# Exploring mutations in a minibinder against MobC

The target is MobC, a bacterial plasmid mobilization relaxosome protein.

Target sequence: MNEQRHAVDSNSPVEKKTPRRRDSIQISFRVNEHDYEKLKESADNLSMSVTAFAKMKVQNARILKPKFDKESSLQIIKELNAIGNNVNQIARYCNMRQSSRLSGATLEGMIEKNLKEVQRELEALWQQLN

Starting binder sequence: DPLSPEAQAKIREQLKGVEPGSKAFKLKRANLRRSYLVKSGNPTKAEIKRFLAAQMKAADDLMASL

Structure prediction before any mutation:
């Protein structure tokens, strides 16, 4: 007669002489007493073992992407706003050229000036990331 | 595509008034896509660099066409 046990916050779950395991990959870790008591209270409230409760929470965990740090994100947003103003102005000048409101040479000069500024700002941002 | 369908719809709305397929359209779209990428979550550094490279290309293409 084989005994089947699930380790509660242990390093090494006990293997048993049973048919092929449905869940074959083992994850082991230790918790401190305070964290264990919180897990046990939650598990007891749901009429679950601590191991089953912990497994349920892990199975519901989402995959996280690496974070871009908050300060770099704020700086990039500031620079995006400045670039965005220039890009919007470029789009305006392109529309004016289409409608023939100003001469083509004047509009190309305005587009070129703003676009050079955008190129400079993008290159600076690229260098910050590399 | 790392941008949500909602972000993509907002970008399409903000591109109204710019000739579809033009180099100005492509530049503005690339700028909006990078802006939404940074604002909408935790993008990877590789994703940010890829979107920035697309924006730089769109700017260079427009400059070359002048």
């Amino acid at each position: 007669m084989n005994e089947q046990r699930h380790a509660v916050d242990s390093n090494s779950p006990v293997e048993k002489k049973t048919p092929r395991r449905r869940d074959s990959i083992q994850i082991s870790f230790r918790v401190n007493e305070h964290d264990y008591e919180k897990l046990k209270e939650s598990a007891d409230n749901l009429s679950m073992s601590v191991t089953a409760f912990a497994k349920m929470k892990v199975q519901n965990a989402r995959i996280l992407k690496p974070k871009f740090d908050k300060e770099s994100s704020l700086q990039i947003i500031k620079e995006l706003n400045a670039i965005g103003n220039n890009v919007n102005q470029i789009a305006r000048y392109c529309n004016m050229r289409q409608s023939s409101r100003l001469s083509g040479a004047t509009l190309e000069g305005m587009i070129e000036k703003n676009l050079k500024e955008v190129q400079r700002e993008l290159e600076a941002l690229w260098q910050q990331l590399n | 595509d790392p941008l949500s369908p909602e972000a993509q719809a907002k970008i399409r709305e903000q591109l109204k008034g710019v000739e579809p397929g033009s180099k100005a359209f492509k530049l503005k779209r690339a700028n909006l896509r990078r802006s939404y990428l940074v604002k909408s979550g935790n993008p990877t550094k590789a994703e940010i660099k890829r979107f920035l490279a697309a924006q730089m290309k769109a700017a260079d293409d427009l400059m070359a066409s002048l």

All structures and outcomes here are computational predictions, and none has been tested by experiment.

## 1. R34M

Q: What does R34M, in the binder's second helix, do to the starting design?

A: Predicted binding is much weaker. The binder's Arg34 rests against target Leu80, and methionine might seem a natural partner for a leucine. Yet the variant has no reliable predicted placement on the target, so there are no new contacts to explain the loss. The starting design stays.

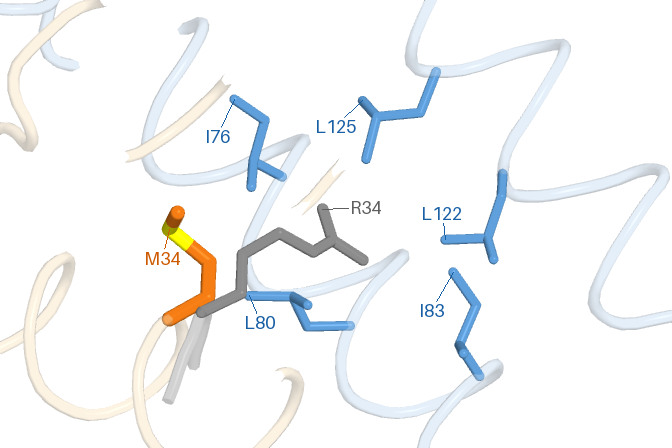
R34M laid onto the earlier design's pose, with the old side chain in gray, the new one in orange, and target residues including Leu80, Ile83 and Leu122 in blue. Only one of the repeated predictions is pictured each time, with dashes for its possible hydrogen bonds; the text follows the consensus of the predictions, so the two can differ.

## 2. L27Y

Q: How does the design respond to L27Y, earlier in the same helix?

A: Predicted binding is sharply reduced. The binder's Leu27 touches target Val87, while tyrosine keeps that contact and also reaches Ile90 and Leu115. Touching more of the target does not guarantee a better fit. A rigid ring with a polar hydroxyl may suit this aliphatic patch less well than leucine does.

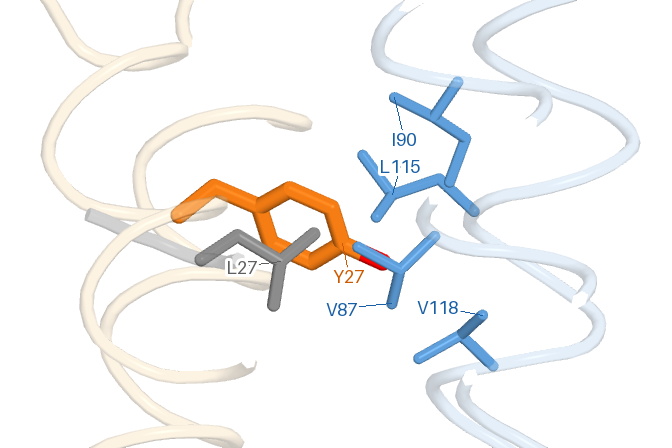
L27Y beside target Val87, Ile90, Leu115 and Val118.

## 3. S35W and M63E

Q: What happens with S35W in the second helix and M63E in the third?

A: The pair makes predicted binding far weaker. The binder's Ser35 only grazes target Leu80, while its Met63 lies across target Glu112, Leu115, Lys116 and Gln119. The variant cannot be placed with confidence. Tryptophan may be too bulky, or glutamate may sit poorly near the target's Leu115 and Glu112, but the two effects cannot be separated.

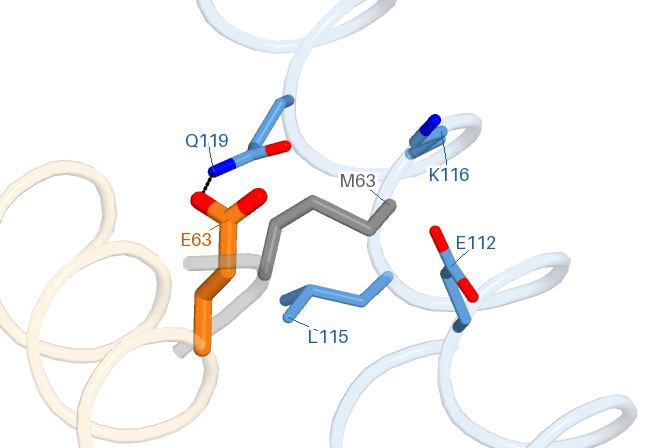
M63E with target Glu112, Leu115, Lys116 and Gln119.

## 4. N31H and M56K

Q: And N31H in the second helix, combined with M56K in the third?

A: Predicted binding is improved. Where the binder's Asn31 touches target Val87, histidine spreads over Leu80, Ile83, Gly84 and Val87. Glycine has no side chain, which plausibly leaves room for the ring.

The binder's Lys56 keeps methionine's contacts with target Leu122 and Trp126 and adds a salt bridge to Glu123. Lysine can do both jobs because its charge sits at the end of a hydrocarbon chain. Elsewhere, binder Thr44 loses touch with target Pro66. Either mutation or both could drive the gain, and both are carried forward in the best design so far.

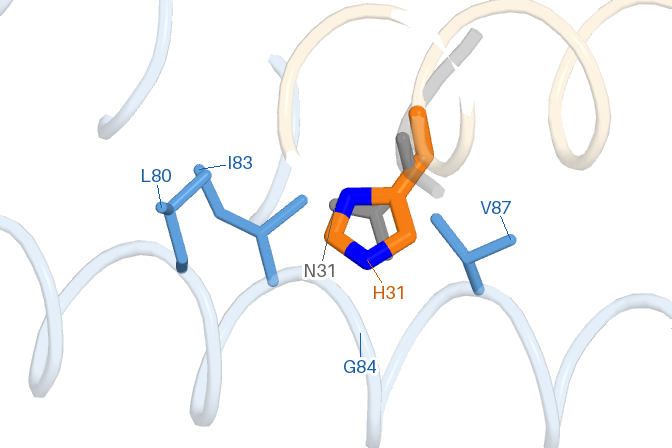
N31H against target Leu80, Ile83, Gly84 and Val87.

## 5. P43G

Q: What is the effect of P43G, in the loop between those helices?

A: Predicted binding is essentially unchanged. The binder's Pro43 leans on target Lys67, which glycine hardly reaches. This suggests that neither the side-chain contact nor proline's stiffness contributes much. With no clear gain, the mutation is not kept.

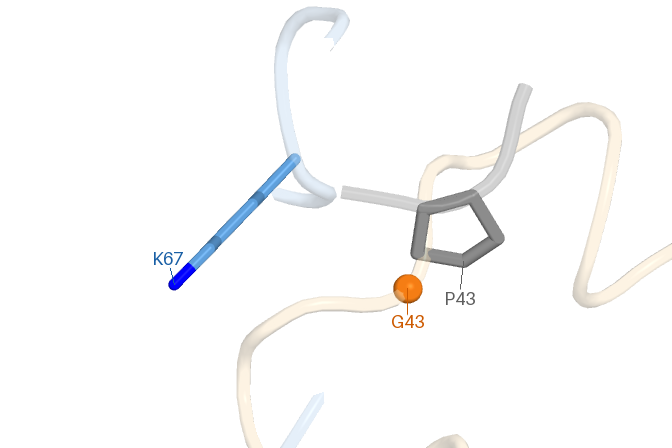
P43G next to target Lys67.

## 6. K49E

Q: How does K49E, a charge reversal in the third helix, fare?

A: It leaves predicted binding about the same. The binder's Lys49 lies against target Trp126 and Leu129, and glutamate retains only the Trp126 contact. A positive charge does not appear essential here. The best design so far keeps its lysine.

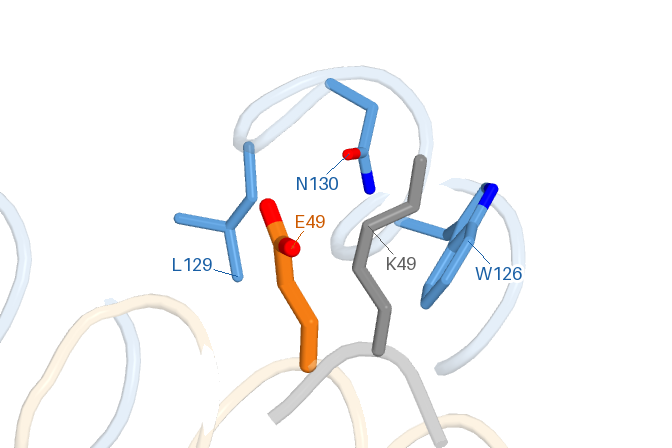
K49E near target Trp126, Leu129 and Asn130.

## 7. G17S and K49Y

Q: What comes of pairing G17S, in the loop before the second helix, with K49Y?

A: Predicted binding is greatly reduced. The binder's Ser17 preserves glycine's backbone hydrogen bond to target Asn95, while its Tyr49 touches target Trp126 but loses Leu129. Glutamate lost that same contact harmlessly, so the contacts do not explain the drop. Serine could strain the loop or tyrosine could fit awkwardly, and this variant cannot tell us which.

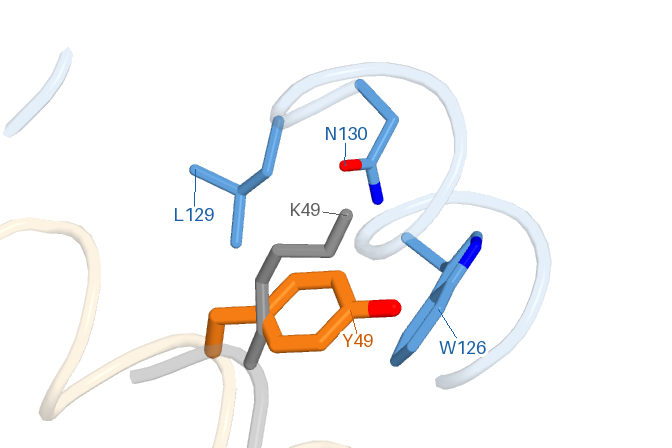
K49Y with target Trp126, Leu129 and Asn130.

## 8. A24S and Q55R

Q: What about A24S in the second helix together with Q55R in the third?

A: Predicted binding is much weaker with these mutations. In the best design so far, binder Ala24 meets target Cys94 and binder Gln55 meets target Leu122. The variant has no dependable bound arrangement. Serine adds a hydroxyl and arginine a large charged group, each beside a nonpolar partner, so either could be responsible.

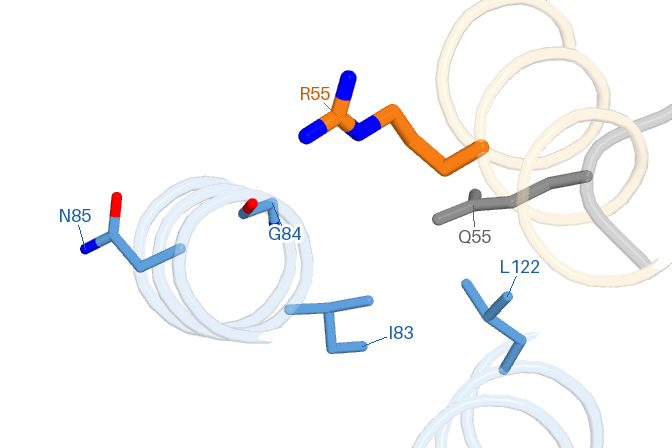
Q55R among target Ile83, Gly84, Asn85 and Leu122.

## 9. L62Y

Q: Does L62Y, late in the third helix, make a difference?

A: Predicted binding is effectively unchanged. The binder's Leu62 contacts target Leu115, and tyrosine adds Ile90 and Ile111. Meanwhile, binder Ala24 loses its contact with target Cys94. There seems to be room for a ring here, although the gains and the loss may offset each other. Leucine stays.

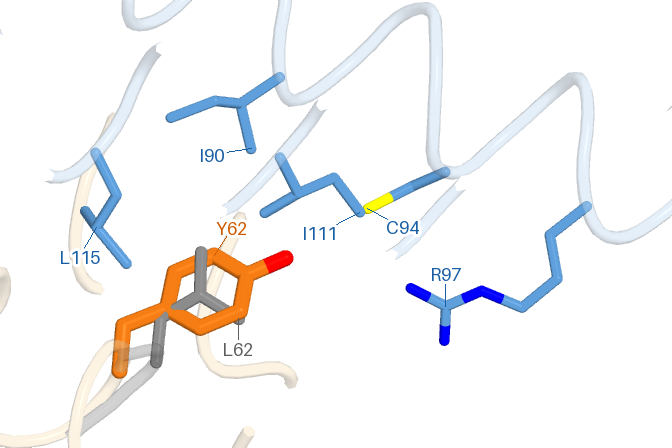
L62Y with target Ile90, Cys94, Ile111 and Leu115.

## 10. M63N

Q: What does M63N do at the neighboring position?

A: It reduces predicted binding. The binder's Met63 spans target Glu112, Leu115, Lys116 and Gln119, whereas asparagine reaches only Leu115 and Gln119. Charged residues such as glutamate and lysine have hydrocarbon stems that a long nonpolar side chain can cover. A short, polar amide probably does that job less well.

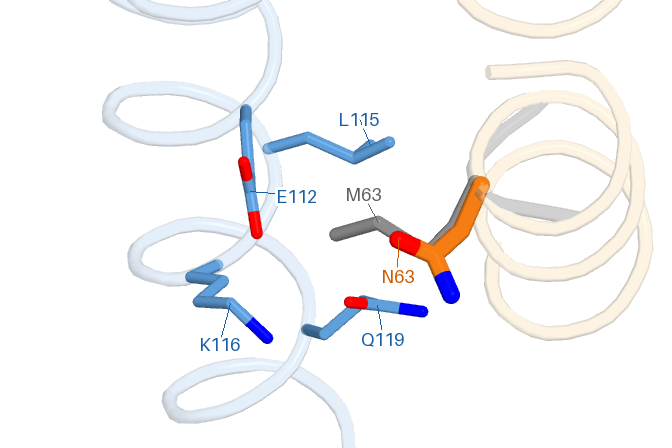
M63N facing target Glu112, Leu115, Lys116 and Gln119.

## 11. K49E and A59L

Q: How does K49E behave alongside A59L, also in the third helix?

A: Predicted binding is far weaker. The binder's Lys49 normally touches target Trp126 and Leu129, and its Ala59 just brushes target Leu115, Val118, Gln119 and Leu122. The variant's position on the target is uncertain.

Because K49E alone was neutral, suspicion falls on A59L, though an effect of the combination remains possible. Alanine's light contacts may mark a place where the helices come too close to admit leucine.

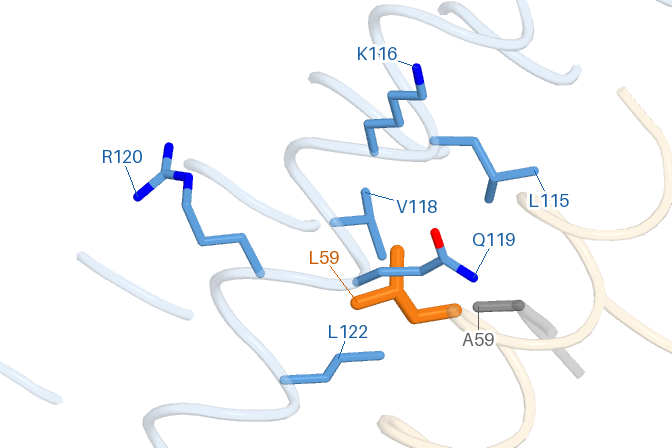
A59L laid onto the earlier design's pose, near target Leu115, Val118, Gln119 and Leu122.

## 12. L66F

Q: What follows from L66F, at the binder's C-terminus?

A: Predicted binding is weaker. The binder's Leu66 sits against target Ile111 and Glu112. Phenylalanine holds on to Ile111 but trades Glu112 for Glu108, a turn earlier along the target's helix. Both side chains are hydrophobic, so shape is the likelier explanation for the preference.

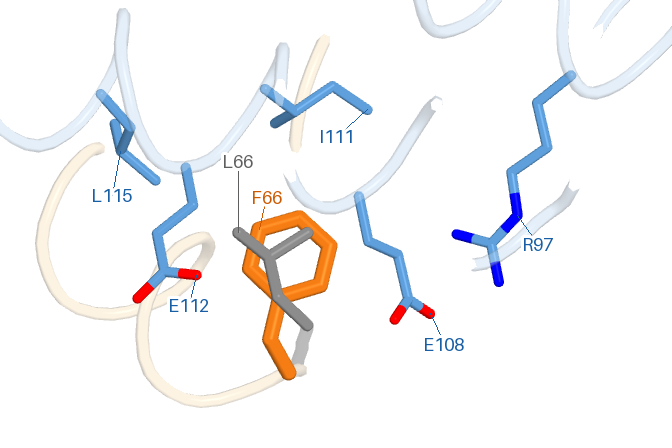
L66F beside target Glu108, Ile111 and Glu112.

## 13. K49Y

Q: What does K49Y do on its own?

A: Predicted binding is strongly reduced. The binder's Lys49 lies against target Trp126 and Leu129, but with tyrosine no trustworthy complex emerges. This mutation is therefore enough to cause a drop like that of variant 7, while the effect of G17S remains unknown. Having a target tryptophan nearby does not ensure that an aromatic partner will fit.

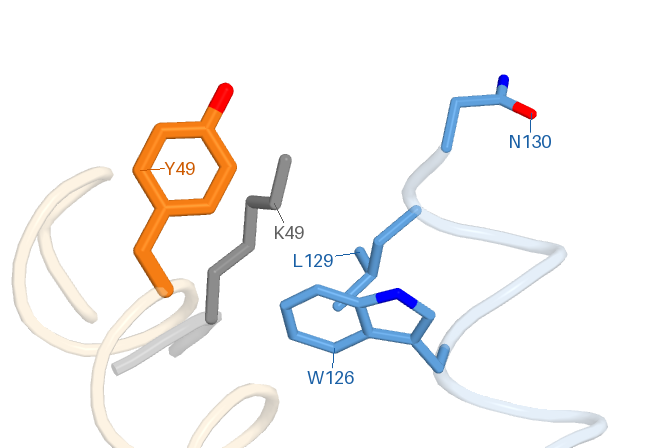
K49Y laid onto the earlier design's pose, with target Trp126, Leu129 and Asn130.

## 14. K49F

Q: And K49F, the same ring without the hydroxyl?

A: Here too, predicted binding is much weaker. The variant cannot be positioned reliably, so it is unclear what replaces the contacts of binder Lys49 with target Trp126 and Leu129. The hydroxyl is unlikely to be the main problem. Taken together, the variants suggest that this position accepts a flexible, charged side chain of either sign more readily than an aromatic ring.

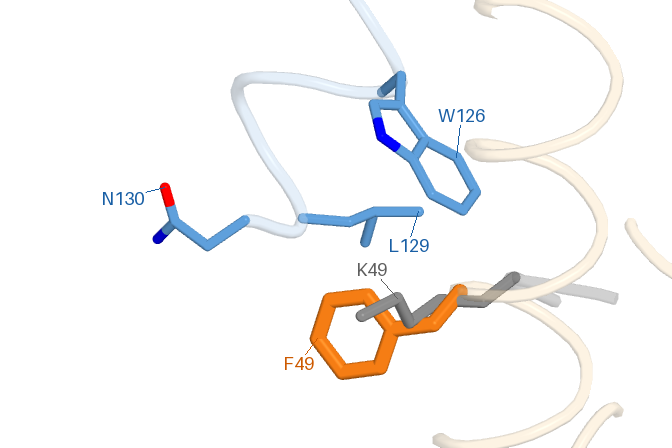
K49F laid onto the earlier design's pose, by target Trp126, Leu129 and Asn130.

## 15. A59M

Q: How does the design take A59M?

A: Predicted binding is heavily reduced. The binder's Ala59 sits lightly against target Leu115, Val118, Gln119 and Leu122, and methionine leaves the binder without a convincing placement. This time the mutation at position 59 acts alone. Together with the leucine variant, it suggests a space too tight for a larger side chain, even a flexible one.

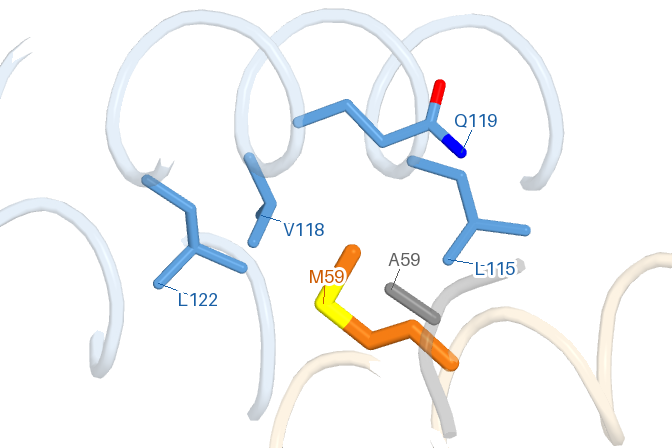
A59M among target Leu115, Val118, Gln119 and Leu122.

## 16. L52Q

Q: What is the result of L52Q, in the third helix?

A: The mutation makes predicted binding far weaker. Like the binder's Leu52, glutamine touches target Leu125 and Trp126, and it adds a hydrogen bond to the backbone of target Leu122. However, binder Ala53 loses target Trp126, and binder Lys56 loses both its contact with target Leu122 and its salt bridge to Glu123.

The new hydrogen bond probably cannot repay the cost of putting an amide in a hydrophobic patch and disturbing its neighbors.

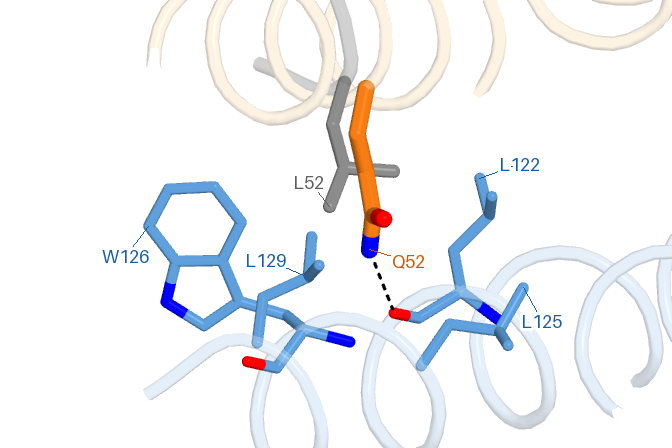
L52Q with target Leu122, Leu125, Trp126 and Leu129.

## 17. H31D and M63A

Q: What happens when H31D in the second helix is paired with M63A in the third?

A: Predicted binding is reduced. The binder's Asp31 keeps target Val87 but gives up histidine's contacts with Leu80, Ile83 and Gly84. Its Ala63 keeps target Leu115 but gives up methionine's contacts with Glu112, Lys116 and Gln119. Binder Ala53 and Lys56 also lose touch with target Trp126.

Both mutations shrink the covered surface, and aspartate brings a charge to a nonpolar patch. These are plausible costs, but their shares cannot be assigned.

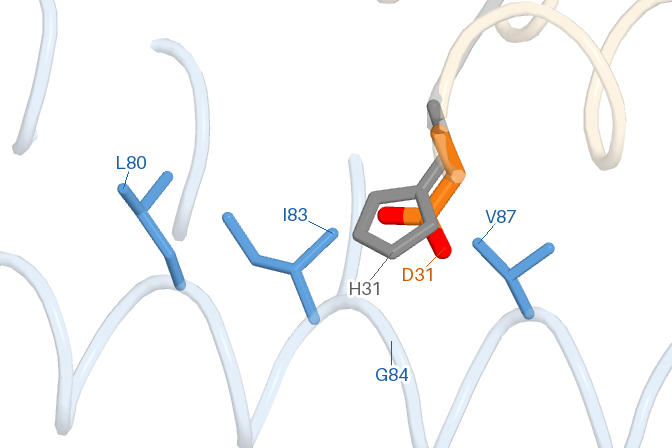
H31D near target Leu80, Ile83, Gly84 and Val87.

## 18. K56I

Q: Where does K56I, in the third helix, leave the design?

A: Predicted binding is much weaker, and the variant has no well-defined place on the target. Isoleucine cannot reproduce the salt bridge from binder Lys56 to target Glu123. That may not be the whole story, since the starting design has an uncharged methionine here. Lysine and methionine are both long and unbranched, and may lie along target Leu122 and Trp126 more easily than branched isoleucine.

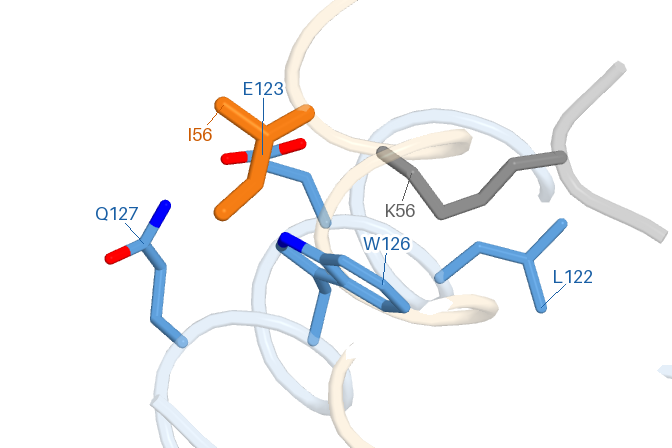
K56I laid onto the earlier design's pose, with target Leu122, Glu123 and Trp126.

## 19. R34L

Q: What does R34L do in the second helix?

A: Predicted binding is stronger, and the mutation is kept. In the design carrying His31 and Lys56, binder Arg34 only skims target Leu80, Ile83, Leu122 and Leu125. Leucine settles against Leu80, although binder Ala53 loses its contact with target Trp126.

A compact nonpolar side chain plausibly suits these surroundings better than a charged one. Hydrophobicity alone cannot be the rule, because methionine here greatly weakened predicted binding in the starting design. Leucine's shape or the intervening mutations may account for the difference.

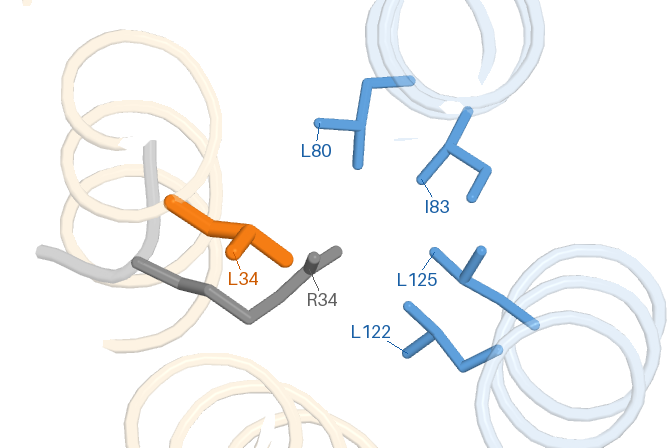
R34L with target Leu80, Ile83, Leu122 and Leu125.

## The resulting design

The best design overall carries N31H, R34L and M56K. Its predicted binding is much stronger than that of the starting design, and its interface is modelled with confidence.

Final binder sequence: DPLSPEAQAKIREQLKGVEPGSKAFKLKRAHLRLSYLVKSGNPTKAEIKRFLAAQKKAADDLMASL

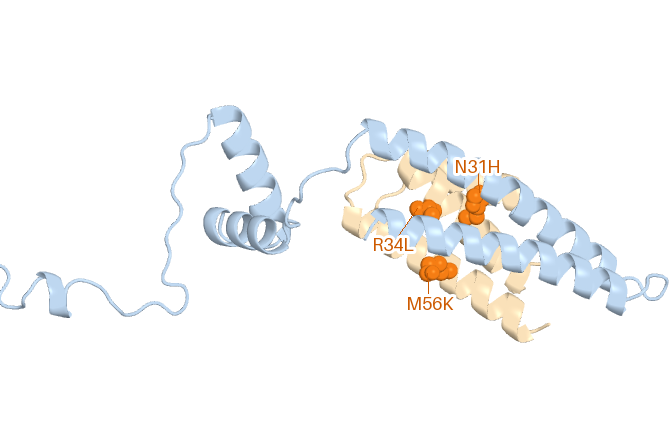
The whole final complex, with the target in pale blue, the binder in pale orange, and the side chains changed by N31H, R34L and M56K as orange spheres.

## What MobC wants from a binder

The predictions favor two binder helices covering a largely hydrophobic surface on the target's helices. On the binder's second helix, Leu27 meets target Val87, His31 covers the target patch from Leu80 to Val87, and Leu34 meets target Leu80. Leucine is the favored side chain among those tried at binder positions 27 and 34. Histidine looks well suited to 31, though it was only introduced alongside M56K.

On the binder's third helix, the predictions favor leucine at 52 against target Leu122, Leu125 and Trp126, and a long, unbranched side chain at 56, where lysine also reaches target Glu123. Binder position 59 appears to need a small residue such as alanine. Position 63 favors methionine's nonpolar reach across target Glu112, Leu115 and Lys116, and the terminal position 66 prefers leucine to phenylalanine.

Modelled hydrogen bonds supplement this core, including binder Lys28 to target Asn88 and binder Asp60 to target Gln119, though neither was tested by mutation. There is some freedom in the binder, with glycine at 43, glutamate at 49 and tyrosine at 62 each tolerated individually.

The predictions argue against aromatic rings at binder positions 27, 49 and 66, extra bulk at 59, isoleucine at 56, and polar amides at 52 and 63. Across this interface, a side chain's fit appears to matter more than how much of the target it touches.